# Antibody loop swaps against a putative pterin-4-alpha-carbinolamine dehydratase

The surface covered by this antibody Fv combined helices, the loops beside them and a stretch of strand near the target's N-terminus. The target was a putative pterin-4-alpha-carbinolamine dehydratase from Nonomuraea, possibly one domain of it. Nothing was measured at the bench: structures and effects on binding were all computed.

Target sequence: MWTQHDNEIRRTVEAPDFLTAIRIVDEIAVEAERLNHHPDIDIRWRKLHLVLTTHDAGGLTDLDYRLAEIIDGIAAKHGA

Starting Fv: VH: DVQLQESGPGLVKPSQSLSLTCTVTGYSIKQLKLYNWIRQFPGNKLEWMGYIVFLGNTYYNPSLKSRISITRDTSKNQFFLQLNSVTTEDTATYYCAISLGDTGYWGQGTLVTVSA VL: DIVLTQSPTIMSVSPGEKVTLTCSASSSINSNAFYWYQQKPGSSPKVWIYSSSSLASGVPARFSGSGSGTSYSLTISSMEAEDAASYFCLQYSSNPFTFGGGTKLELK

Structure prediction before any mutation:
Amino acid sequence: MWTQHDNEIRRTVEAPDFLTAIRIVDEIAVEAERLNHHPDIDIRWRKLHLVLTTHDAGGLTDLDYRLAEIIDGIAAKHGA
Amino acid sequence: DVQLQESGPGLVKPSQSLSLTCTVTGYSIKQLKLYNWIRQFPGNKLEWMGYIVFLGNTYYNPSLKSRISITRDTSKNQFFLQLNSVTTEDTATYYCAISLGDTGYWGQGTLVTVSA
Amino acid sequence: DIVLTQSPTIMSVSPGEKVTLTCSASSSINSNAFYWYQQKPGSSPKVWIYSSSSLASGVPARFSGSGSGTSYSLTISSMEAEDAASYFCLQYSSNPFTFGGGTKLELK
Repeated sequence: MWTQHDNEIRRTVEAPDFLTAIRIVDEIAVEAERLNHHPDIDIRWRKLHLVLTTHDAGGLTDLDYRLAEIIDGIAAKHGA
Repeated sequence: DVQLQESGPGLVKPSQSLSLTCTVTGYSIKQLKLYNWIRQFPGNKLEWMGYIVFLGNTYYNPSLKSRISITRDTSKNQFFLQLNSVTTEDTATYYCAISLGDTGYWGQGTLVTVSA
Repeated sequence: DIVLTQSPTIMSVSPGEKVTLTCSASSSINSNAFYWYQQKPGSSPKVWIYSSSSLASGVPARFSGSGSGTSYSLTISSMEAEDAASYFCLQYSSNPFTFGGGTKLELK
């Protein structure tokens, strides 16, 4: 599901429809603000292309994996 | 019940390589976590050495990057440390750890003495 | 490298006294990537306070953590004998991950 590319991890989440994709983004945004750690999100209709990295670390940290687990849970909750 | 156990030679001669195994039970090393090696010097100073991610890529402390290698064998649920060209300054207690975060698990540590 | 400075190296405290341990960072860090570890002799370090202020499972309520940016503290409201240990701060906001030098907390 998540794949590593250099110093980042990436996942594509495919929602059942566009409104569900936006709801997933909104829920991710709440968690990202709480963690003060934010993904790159590219929205293509009902596909979300997500990228996680820790810029200040020049690579991956536990913050990336904490947020990835949260994202996986949100996606699963919405049938993605 | 998650347990980590470090194993390997307790005595290594200068200029040789230090090799340690972390054996993990009760937790799969394929899980979405960082798998770390940390050492503690005499005098209690702690140094993060590096990690291997669940997908197999590594990141090393720049102070060690020319000498360190971290690998894994997922079929045995083990990950490994190799530190080359050791000196007496590498004498330390070596720990393996799953995550340094809120669900972190550490092994009990193994002392490695580098001595002629 | 982000340097974490803990002072003093040793602190002796009587039972029931309030304890405050400090950790200063050489540059600002994400407080969600700031941790306190407790270590007793002969044991590995244990996560004690995560994300600067959240208590790890099993940690007594007399402990608290606070801070942001470059300044962090661990507080014990009333010292107990079991609290005697070494305490280390850790950051993983920036690579390499770094630990403070530790404060040894002793019971008077």

Numbering runs sequentially along each chain, without an antibody scheme. Residues labelled heavy-chain or light-chain belong to the binder, and the parent sequence means the best design at that point.

At the outset, the heavy chain reached target Gln4, Leu60, Asp62, Tyr65 and Glu69. The light chain met the target at Leu35, Asn36, Asp56, Ala57, Leu63 and Arg66.

## Heavy-chain p.Ser99Tyr; light-chain p.Tyr92His and p.Ser94Tyr

Heavy-chain p.Ser99Tyr with light-chain p.Tyr92His and p.Ser94Tyr was predicted to diminish binding. In the parent sequence, heavy-chain Ser99 hydrogen-bonded to target Asp62, and light-chain Ser94 to the backbone of target Asp56. Light-chain Tyr92 lay against target Asp62 and Leu63 and bonded to Arg66. The new design could not be placed reliably, leaving the cause unresolved.

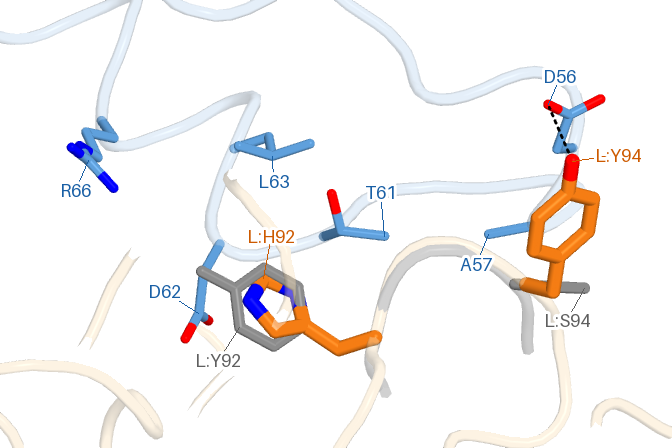
Light-chain p.Tyr92His and p.Ser94Tyr near target Asp56, Asp62, Leu63 and Arg66, with old side chains gray, new ones orange and target residues blue. The close-ups each come from a single predicted structure, whose polar contacts are dashed; only those that persist from model to model count as bonds in the text.

## Heavy-chain p.Leu34His and p.Asn57Ser; light-chain p.Phe97Tyr

With heavy-chain p.Leu34His and p.Asn57Ser plus light-chain p.Phe97Tyr, predicted binding was about unchanged, and the parent sequence stayed. Heavy-chain Leu34 had rested on target Thr61, Asp62 and Tyr65, heavy-chain Asn57 on target Gln4, and light-chain Phe97 on target Thr61. The modelled arrangement was too uncertain to show how the replacements fitted.

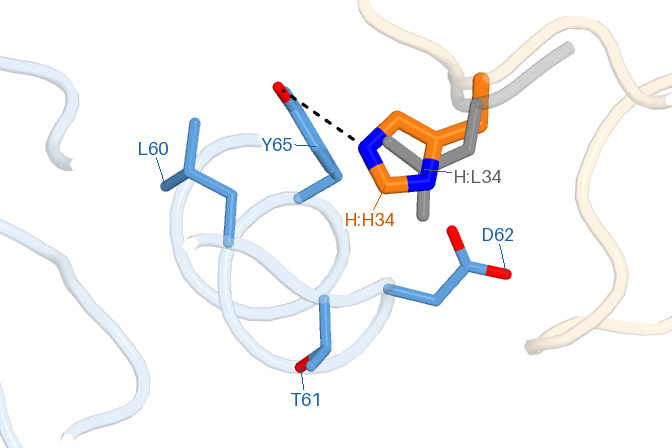
Heavy-chain p.Leu34His beside target Leu60, Thr61, Asp62 and Tyr65.

## Heavy-chain p.Ser99Asn

Heavy-chain p.Ser99Asn alone gave weaker predicted binding. Asparagine can donate hydrogen bonds, but its amide reaches farther than a serine hydroxyl. No dependable structure emerged, so I could only infer that the bond to target Asp62 suited a short donor.

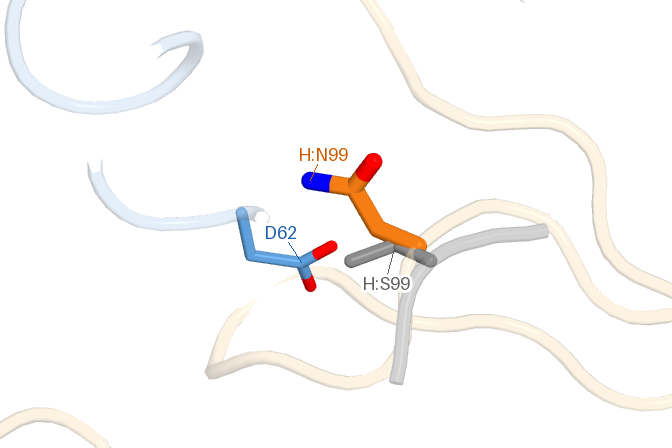
Heavy-chain p.Ser99Asn next to target Asp62.

## Heavy-chain p.Lys33Arg and p.Val53Thr

The heavy-chain pair p.Lys33Arg and p.Val53Thr was predicted to boost binding and became the parent sequence. Arginine preserved lysine's salt bridge to target Glu69. Threonine, close to valine in shape, still sat against target Gln4 and added a hydrogen bond to it, as did heavy-chain Asn57. Satisfying that glutamine's amide plausibly helped, although the swaps were never separated.

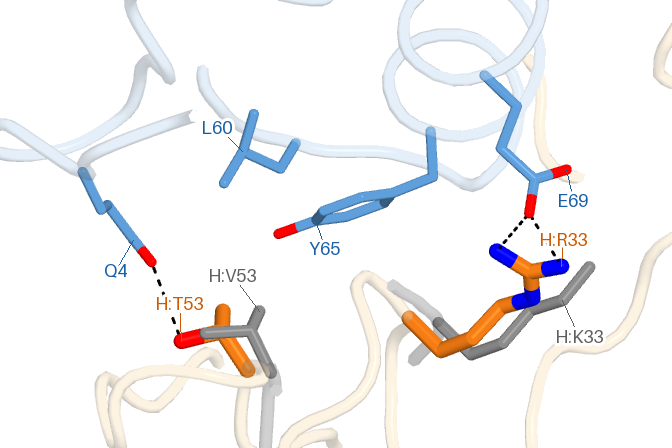
Heavy-chain p.Val53Thr and p.Lys33Arg with target Gln4, Leu60, Tyr65 and Glu69.

## Heavy-chain p.Gly101Asn; light-chain p.Ser94Val

Combining heavy-chain p.Gly101Asn with light-chain p.Ser94Val weakened predicted binding. The glycine's backbone had bonded to target Asp62, and the serine to the backbone of target Asp56. Valine lacks a hydroxyl, and asparagine allows less backbone freedom than glycine. Either might have mattered, but the complex was too poorly defined to tell.

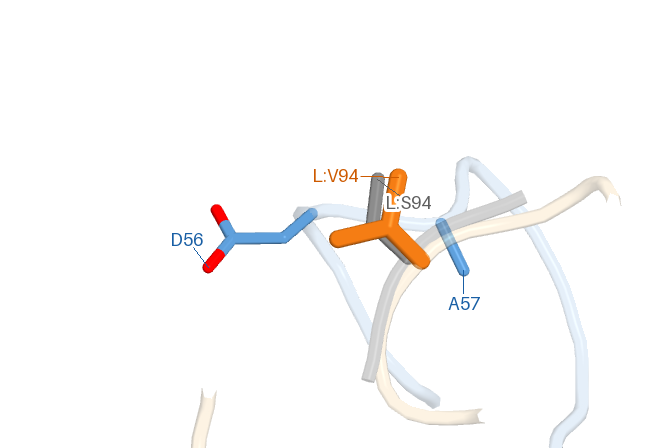
Light-chain p.Ser94Val by target Asp56 and Ala57.

## Light-chain p.Asn30Phe and p.Asn95Val

Predicted binding was far weaker after light-chain p.Asn30Phe and p.Asn95Val. Light-chain Asn30 had hydrogen-bonded to the target backbone at Leu35 and Asn36, and light-chain Asn95 at Ala57. No trustworthy placement was found, but hydrophobic side chains would be poor partners for those exposed peptide groups.

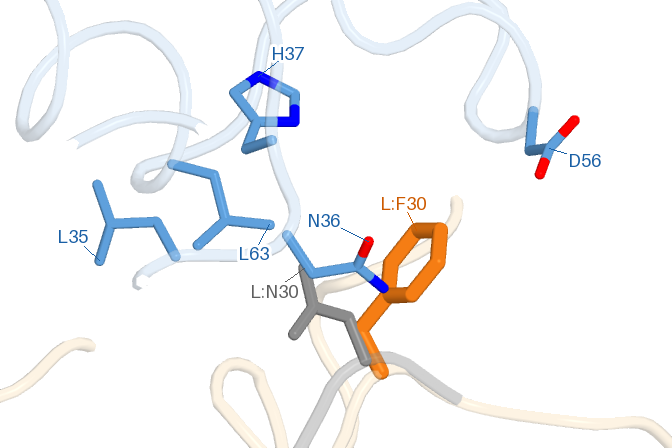
Light-chain p.Asn30Phe near target Leu35, Asn36, His37 and Leu63.

## Heavy-chain p.Ser99Asp; light-chain p.Tyr92Arg

Heavy-chain p.Ser99Asp together with light-chain p.Tyr92Arg was predicted to diminish binding sharply. The aspartate replaced a hydrogen-bond partner of target Asp62 with a like charge, while the arginine did the same for target Arg66. Repulsion was a reasonable guess, with no reliable geometry to check it against.

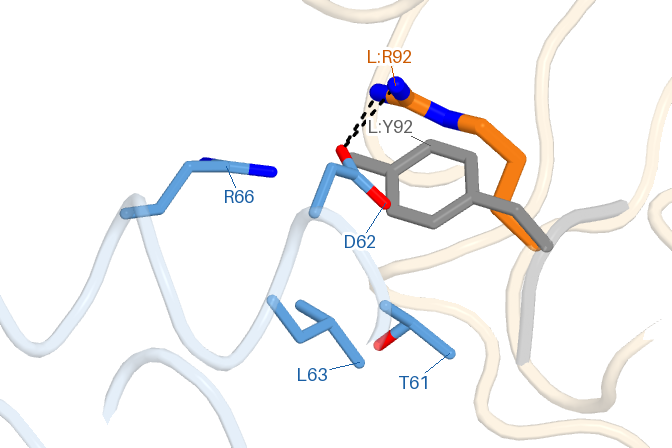
Light-chain p.Tyr92Arg among target Thr61, Asp62, Leu63 and Arg66.

## Light-chain p.Ser93Tyr

On its own, light-chain p.Ser93Tyr made predicted binding much weaker. The serine had only grazed target Thr54, Asp56 and Ala57, so there was little contact to lose. The tyrosine design had no well-determined position on the target, and the contacts did not explain the drop.

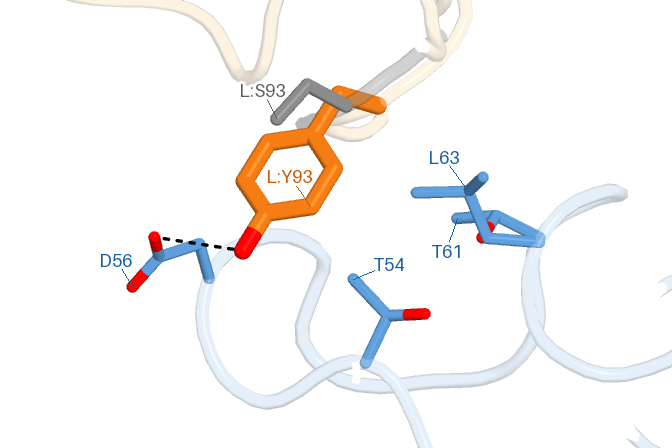
Light-chain p.Ser93Tyr facing target Thr54, Asp56, Thr61 and Leu63.

## Heavy-chain p.Arg33Gly and p.Phe54Leu; light-chain p.Asn30Gln

For heavy-chain p.Arg33Gly and p.Phe54Leu with light-chain p.Asn30Gln, predicted binding fell steeply. Glycine could not keep the salt bridge to target Glu69. Leucine replaced a ring nestled against target Trp2, Ile9 and Tyr65, and glutamine lengthened the side chain serving the target backbone at Leu35 and Asn36. With the structure uncertain, blame could not be divided.

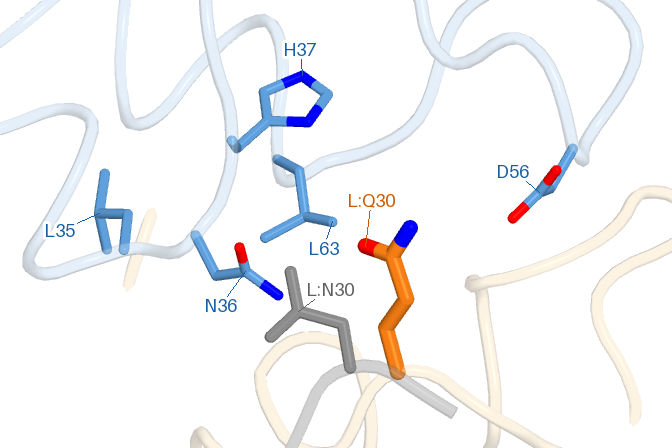
Light-chain p.Asn30Gln alongside target Leu35, Asn36, His37 and Leu63.

## Heavy-chain p.Leu55Ala; light-chain p.Ser54Asn and p.Ser93Tyr

Heavy-chain p.Leu55Ala with light-chain p.Ser54Asn and p.Ser93Tyr was predicted to boost binding greatly, and all three swaps entered the parent sequence. Light-chain Tyr93 lay across target Thr54, Asp56 and Leu63, hydrogen-bonded to Asp56 and paired its backbone with that of Ala57. Heavy-chain Ala55 kept leucine's contact with target Gln4 but not Thr3. Light-chain position 54 had no consistent partner before or after.

Nearby, heavy-chain Phe54 reached target Gln4 and light-chain Phe97 reached target Ala57, while heavy-chain Leu34 traded target Asp62 for Leu60. Heavy-chain Asn57 lost its bond to target Gln4, and heavy-chain Tyr51 its packing on target Leu60. Since the tyrosine swap alone had fared badly, its value apparently depended on its companions. Perhaps trimming the leucine let the Fv settle differently.

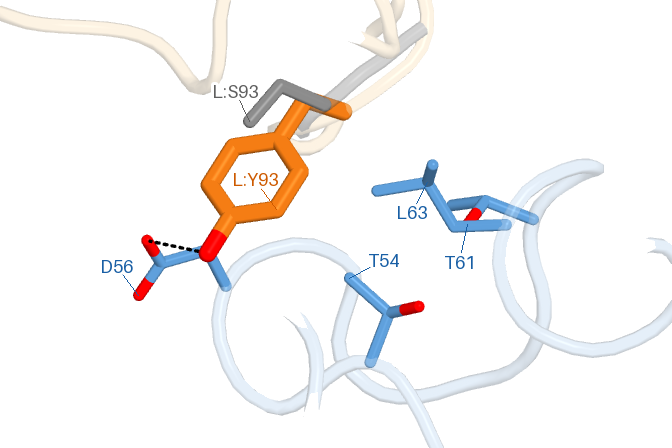
Light-chain p.Ser93Tyr with target Thr54, Asp56, Thr61 and Leu63.

## Heavy-chain p.Tyr59Asn

Predicted binding was stronger with heavy-chain p.Tyr59Asn, which was carried forward. The tyrosine had merely brushed target Gly58. Asparagine hydrogen-bonded to the backbone of target Ala57, and heavy-chain Tyr51 again rested on target Leu60. A compact amide seemed better suited than a large ring to this glycine-rich loop, which offers mostly backbone.

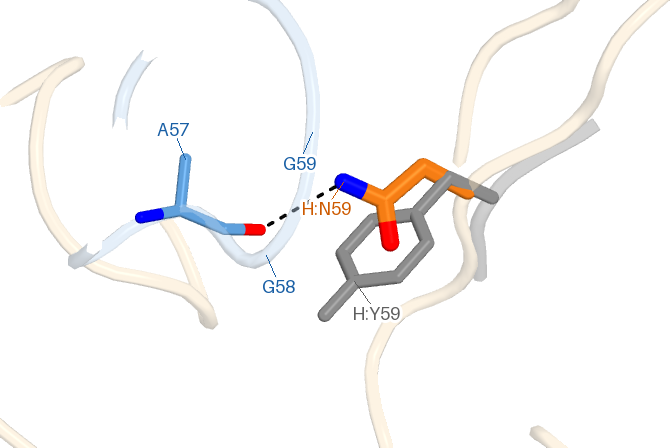
Heavy-chain p.Tyr59Asn beside target Ala57, Gly58 and Gly59.

## Heavy-chain p.Ser99Tyr and p.Asp102Tyr; light-chain p.Ser51Trp

Heavy-chain p.Ser99Tyr and p.Asp102Tyr plus light-chain p.Ser51Trp left predicted binding far weaker. Heavy-chain Tyr99 lost the hydrogen bond to target Asp62 and scarcely reached it. Light-chain Trp51 leaned on target Arg66 where serine had bonded to it, and heavy-chain position 102 stayed out of steady contact. Bulk was probably a poor exchange for well-placed hydroxyls.

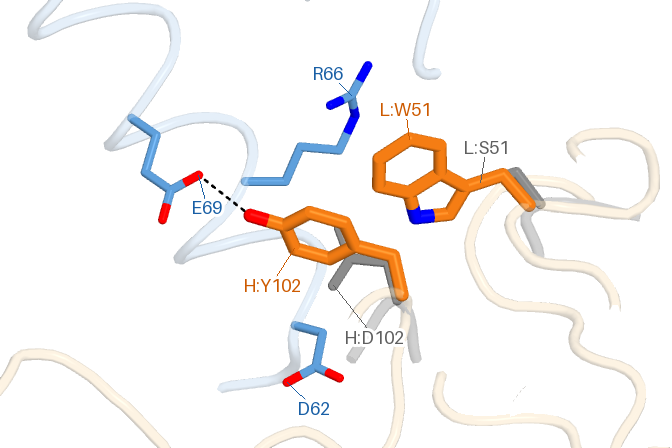
Light-chain p.Ser51Trp and heavy-chain p.Asp102Tyr near target Asp62, Arg66 and Glu69.

## Heavy-chain p.Asp102Lys; light-chain p.Asn95Ile

Pairing heavy-chain p.Asp102Lys with light-chain p.Asn95Ile was predicted to diminish binding greatly. The lysine, like the aspartate, found no lasting partner. Light-chain Asn95 had paired backbones with target Asp56 and rested on Ala57, whereas isoleucine only skimmed Ala57, Gly59 and Leu60. Heavy-chain Asn59 and Gly101 lost their bonds to target Ala57 and Asp62, though light-chain Tyr35 gained one to target Arg66. As with valine earlier, a branched hydrophobe may have fitted this loop badly, but neither was tested alone.

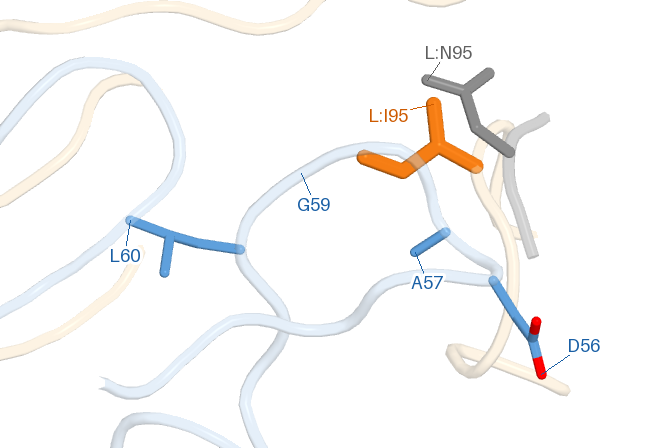
Light-chain p.Asn95Ile by target Asp56, Ala57, Gly59 and Leu60.

## Light-chain p.Tyr93Pro

Light-chain p.Tyr93Pro lowered predicted binding. Proline retained the backbone bond to target Ala57 but gave up the ring's packing against Thr54, Asp56 and Leu63. Heavy-chain Asn59 and light-chain Asn95 also lost their bonds to that loop, and light-chain Phe97 left target Ala57. In this parent sequence, the tyrosine seemed to steady its neighbours.

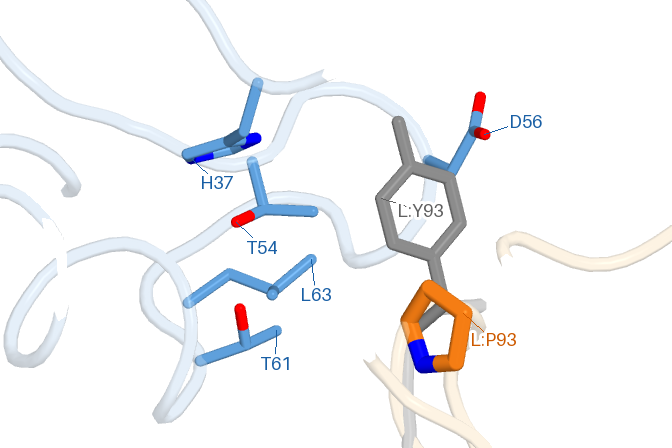
Light-chain p.Tyr93Pro near target His37, Thr54, Asp56 and Leu63.

## Heavy-chain p.Gly101Arg

The design with heavy-chain p.Gly101Arg had weaker predicted binding. Arginine kept the backbone bond to target Asp62, packed against that residue and added a salt bridge to target Glu69. However, light-chain Tyr93 lost its backbone bond to target Ala57. The contacts did not fully explain the result; a side chain here, as with asparagine earlier, may have disturbed a fit that suited glycine.

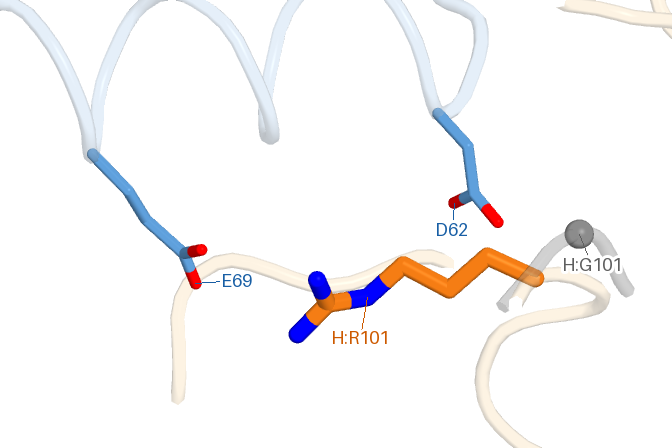
Heavy-chain p.Gly101Arg with target Asp62 and Glu69.

## Light-chain p.Tyr92Lys

Light-chain p.Tyr92Lys was predicted to diminish binding. The tyrosine, by then resting only on target Asp62, gave way to a salt bridge with it. Meanwhile heavy-chain Leu100 and Gly101 lost their backbone bonds to the same aspartate. Lysine may have competed for a carboxylate that was already well served. Histidine and arginine here had also appeared in designs predicted to bind less well.

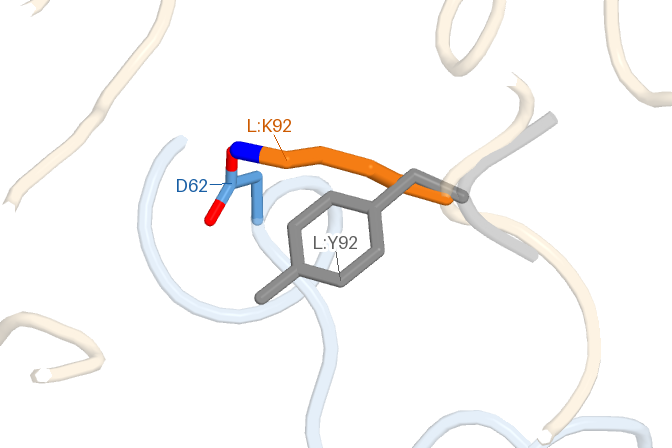
Light-chain p.Tyr92Lys next to target Asp62.

## Heavy-chain p.Leu32Tyr; light-chain p.Tyr93Ser

With heavy-chain p.Leu32Tyr and light-chain p.Tyr93Ser, predicted binding was weaker. Heavy-chain Tyr32 kept leucine's packing on target Trp2 and Tyr65 and added a bond to the Trp2 backbone. Light-chain Tyr92 regained target Leu63 and Arg66. But light-chain Ser93 made only glancing contact, and heavy-chain Asn59 and light-chain Asn95 again lost their hydrogen bonds. The resemblance to the proline design suggested that removing the ring was the costly part.

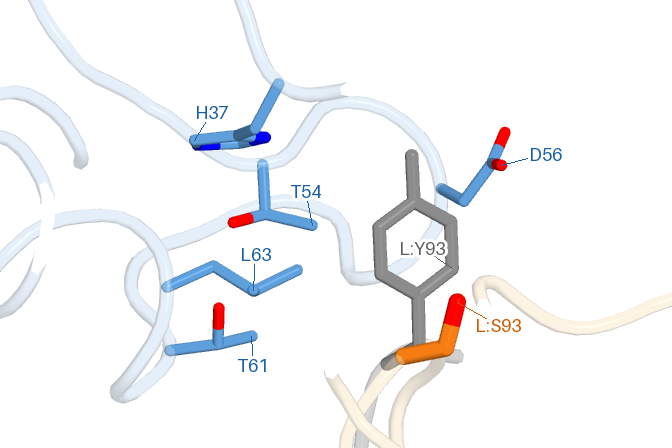
Light-chain p.Tyr93Ser near target His37, Thr54, Asp56 and Leu63.

## The final design and what the predictions favored

The best design carried heavy-chain p.Lys33Arg, p.Val53Thr, p.Leu55Ala and p.Tyr59Asn, with light-chain p.Ser54Asn and p.Ser93Tyr. Its predicted binding was far stronger than the starting Fv's, with moderate confidence in the modelled interface.

Final Fv: VH: DVQLQESGPGLVKPSQSLSLTCTVTGYSIKQLRLYNWIRQFPGNKLEWMGYITFAGNTNYNPSLKSRISITRDTSKNQFFLQLNSVTTEDTATYYCAISLGDTGYWGQGTLVTVSA VL: DIVLTQSPTIMSVSPGEKVTLTCSASSSINSNAFYWYQQKPGSSPKVWIYSSSNLASGVPARFSGSGSGTSYSLTISSMEAEDAASYFCLQYYSNPFTFGGGTKLELK

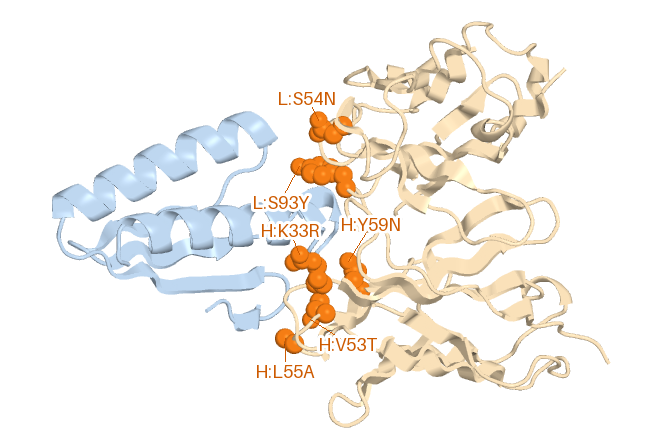
The whole final complex, with the target pale blue, the binder pale orange and side chains that differ from the start as orange spheres.

At target Asp62, the predictions favored small, neutral hydrogen-bond donors: heavy-chain Ser99 and the backbone of heavy-chain Leu100 and Gly101, with light-chain Tyr92 alongside. Along the target loop from Thr54 to Leu60, they favored asparagines at heavy-chain 59 and light-chain 95. A tyrosine at light-chain 93 suited this patch too, but only once heavy-chain Ala55 and light-chain Asn54 accompanied it.

Around the edges, the preferred design offered heavy-chain Arg33 to target Glu69, heavy-chain Thr53 to target Gln4, light-chain Ser51 to target Arg66 and light-chain Asn30 to the target backbone at Leu35 and Asn36. Heavy-chain Leu32, Leu34 and Phe54 gave hydrophobic cover to target Tyr65. Many of these positions were varied only in combination, so their separate contributions remained uncertain.

The predictions argued against enlarging heavy-chain 99 or 101, putting hydrophobes in place of the asparagines that met target backbone, and adding charges around target Asp62, even when they formed a new salt bridge.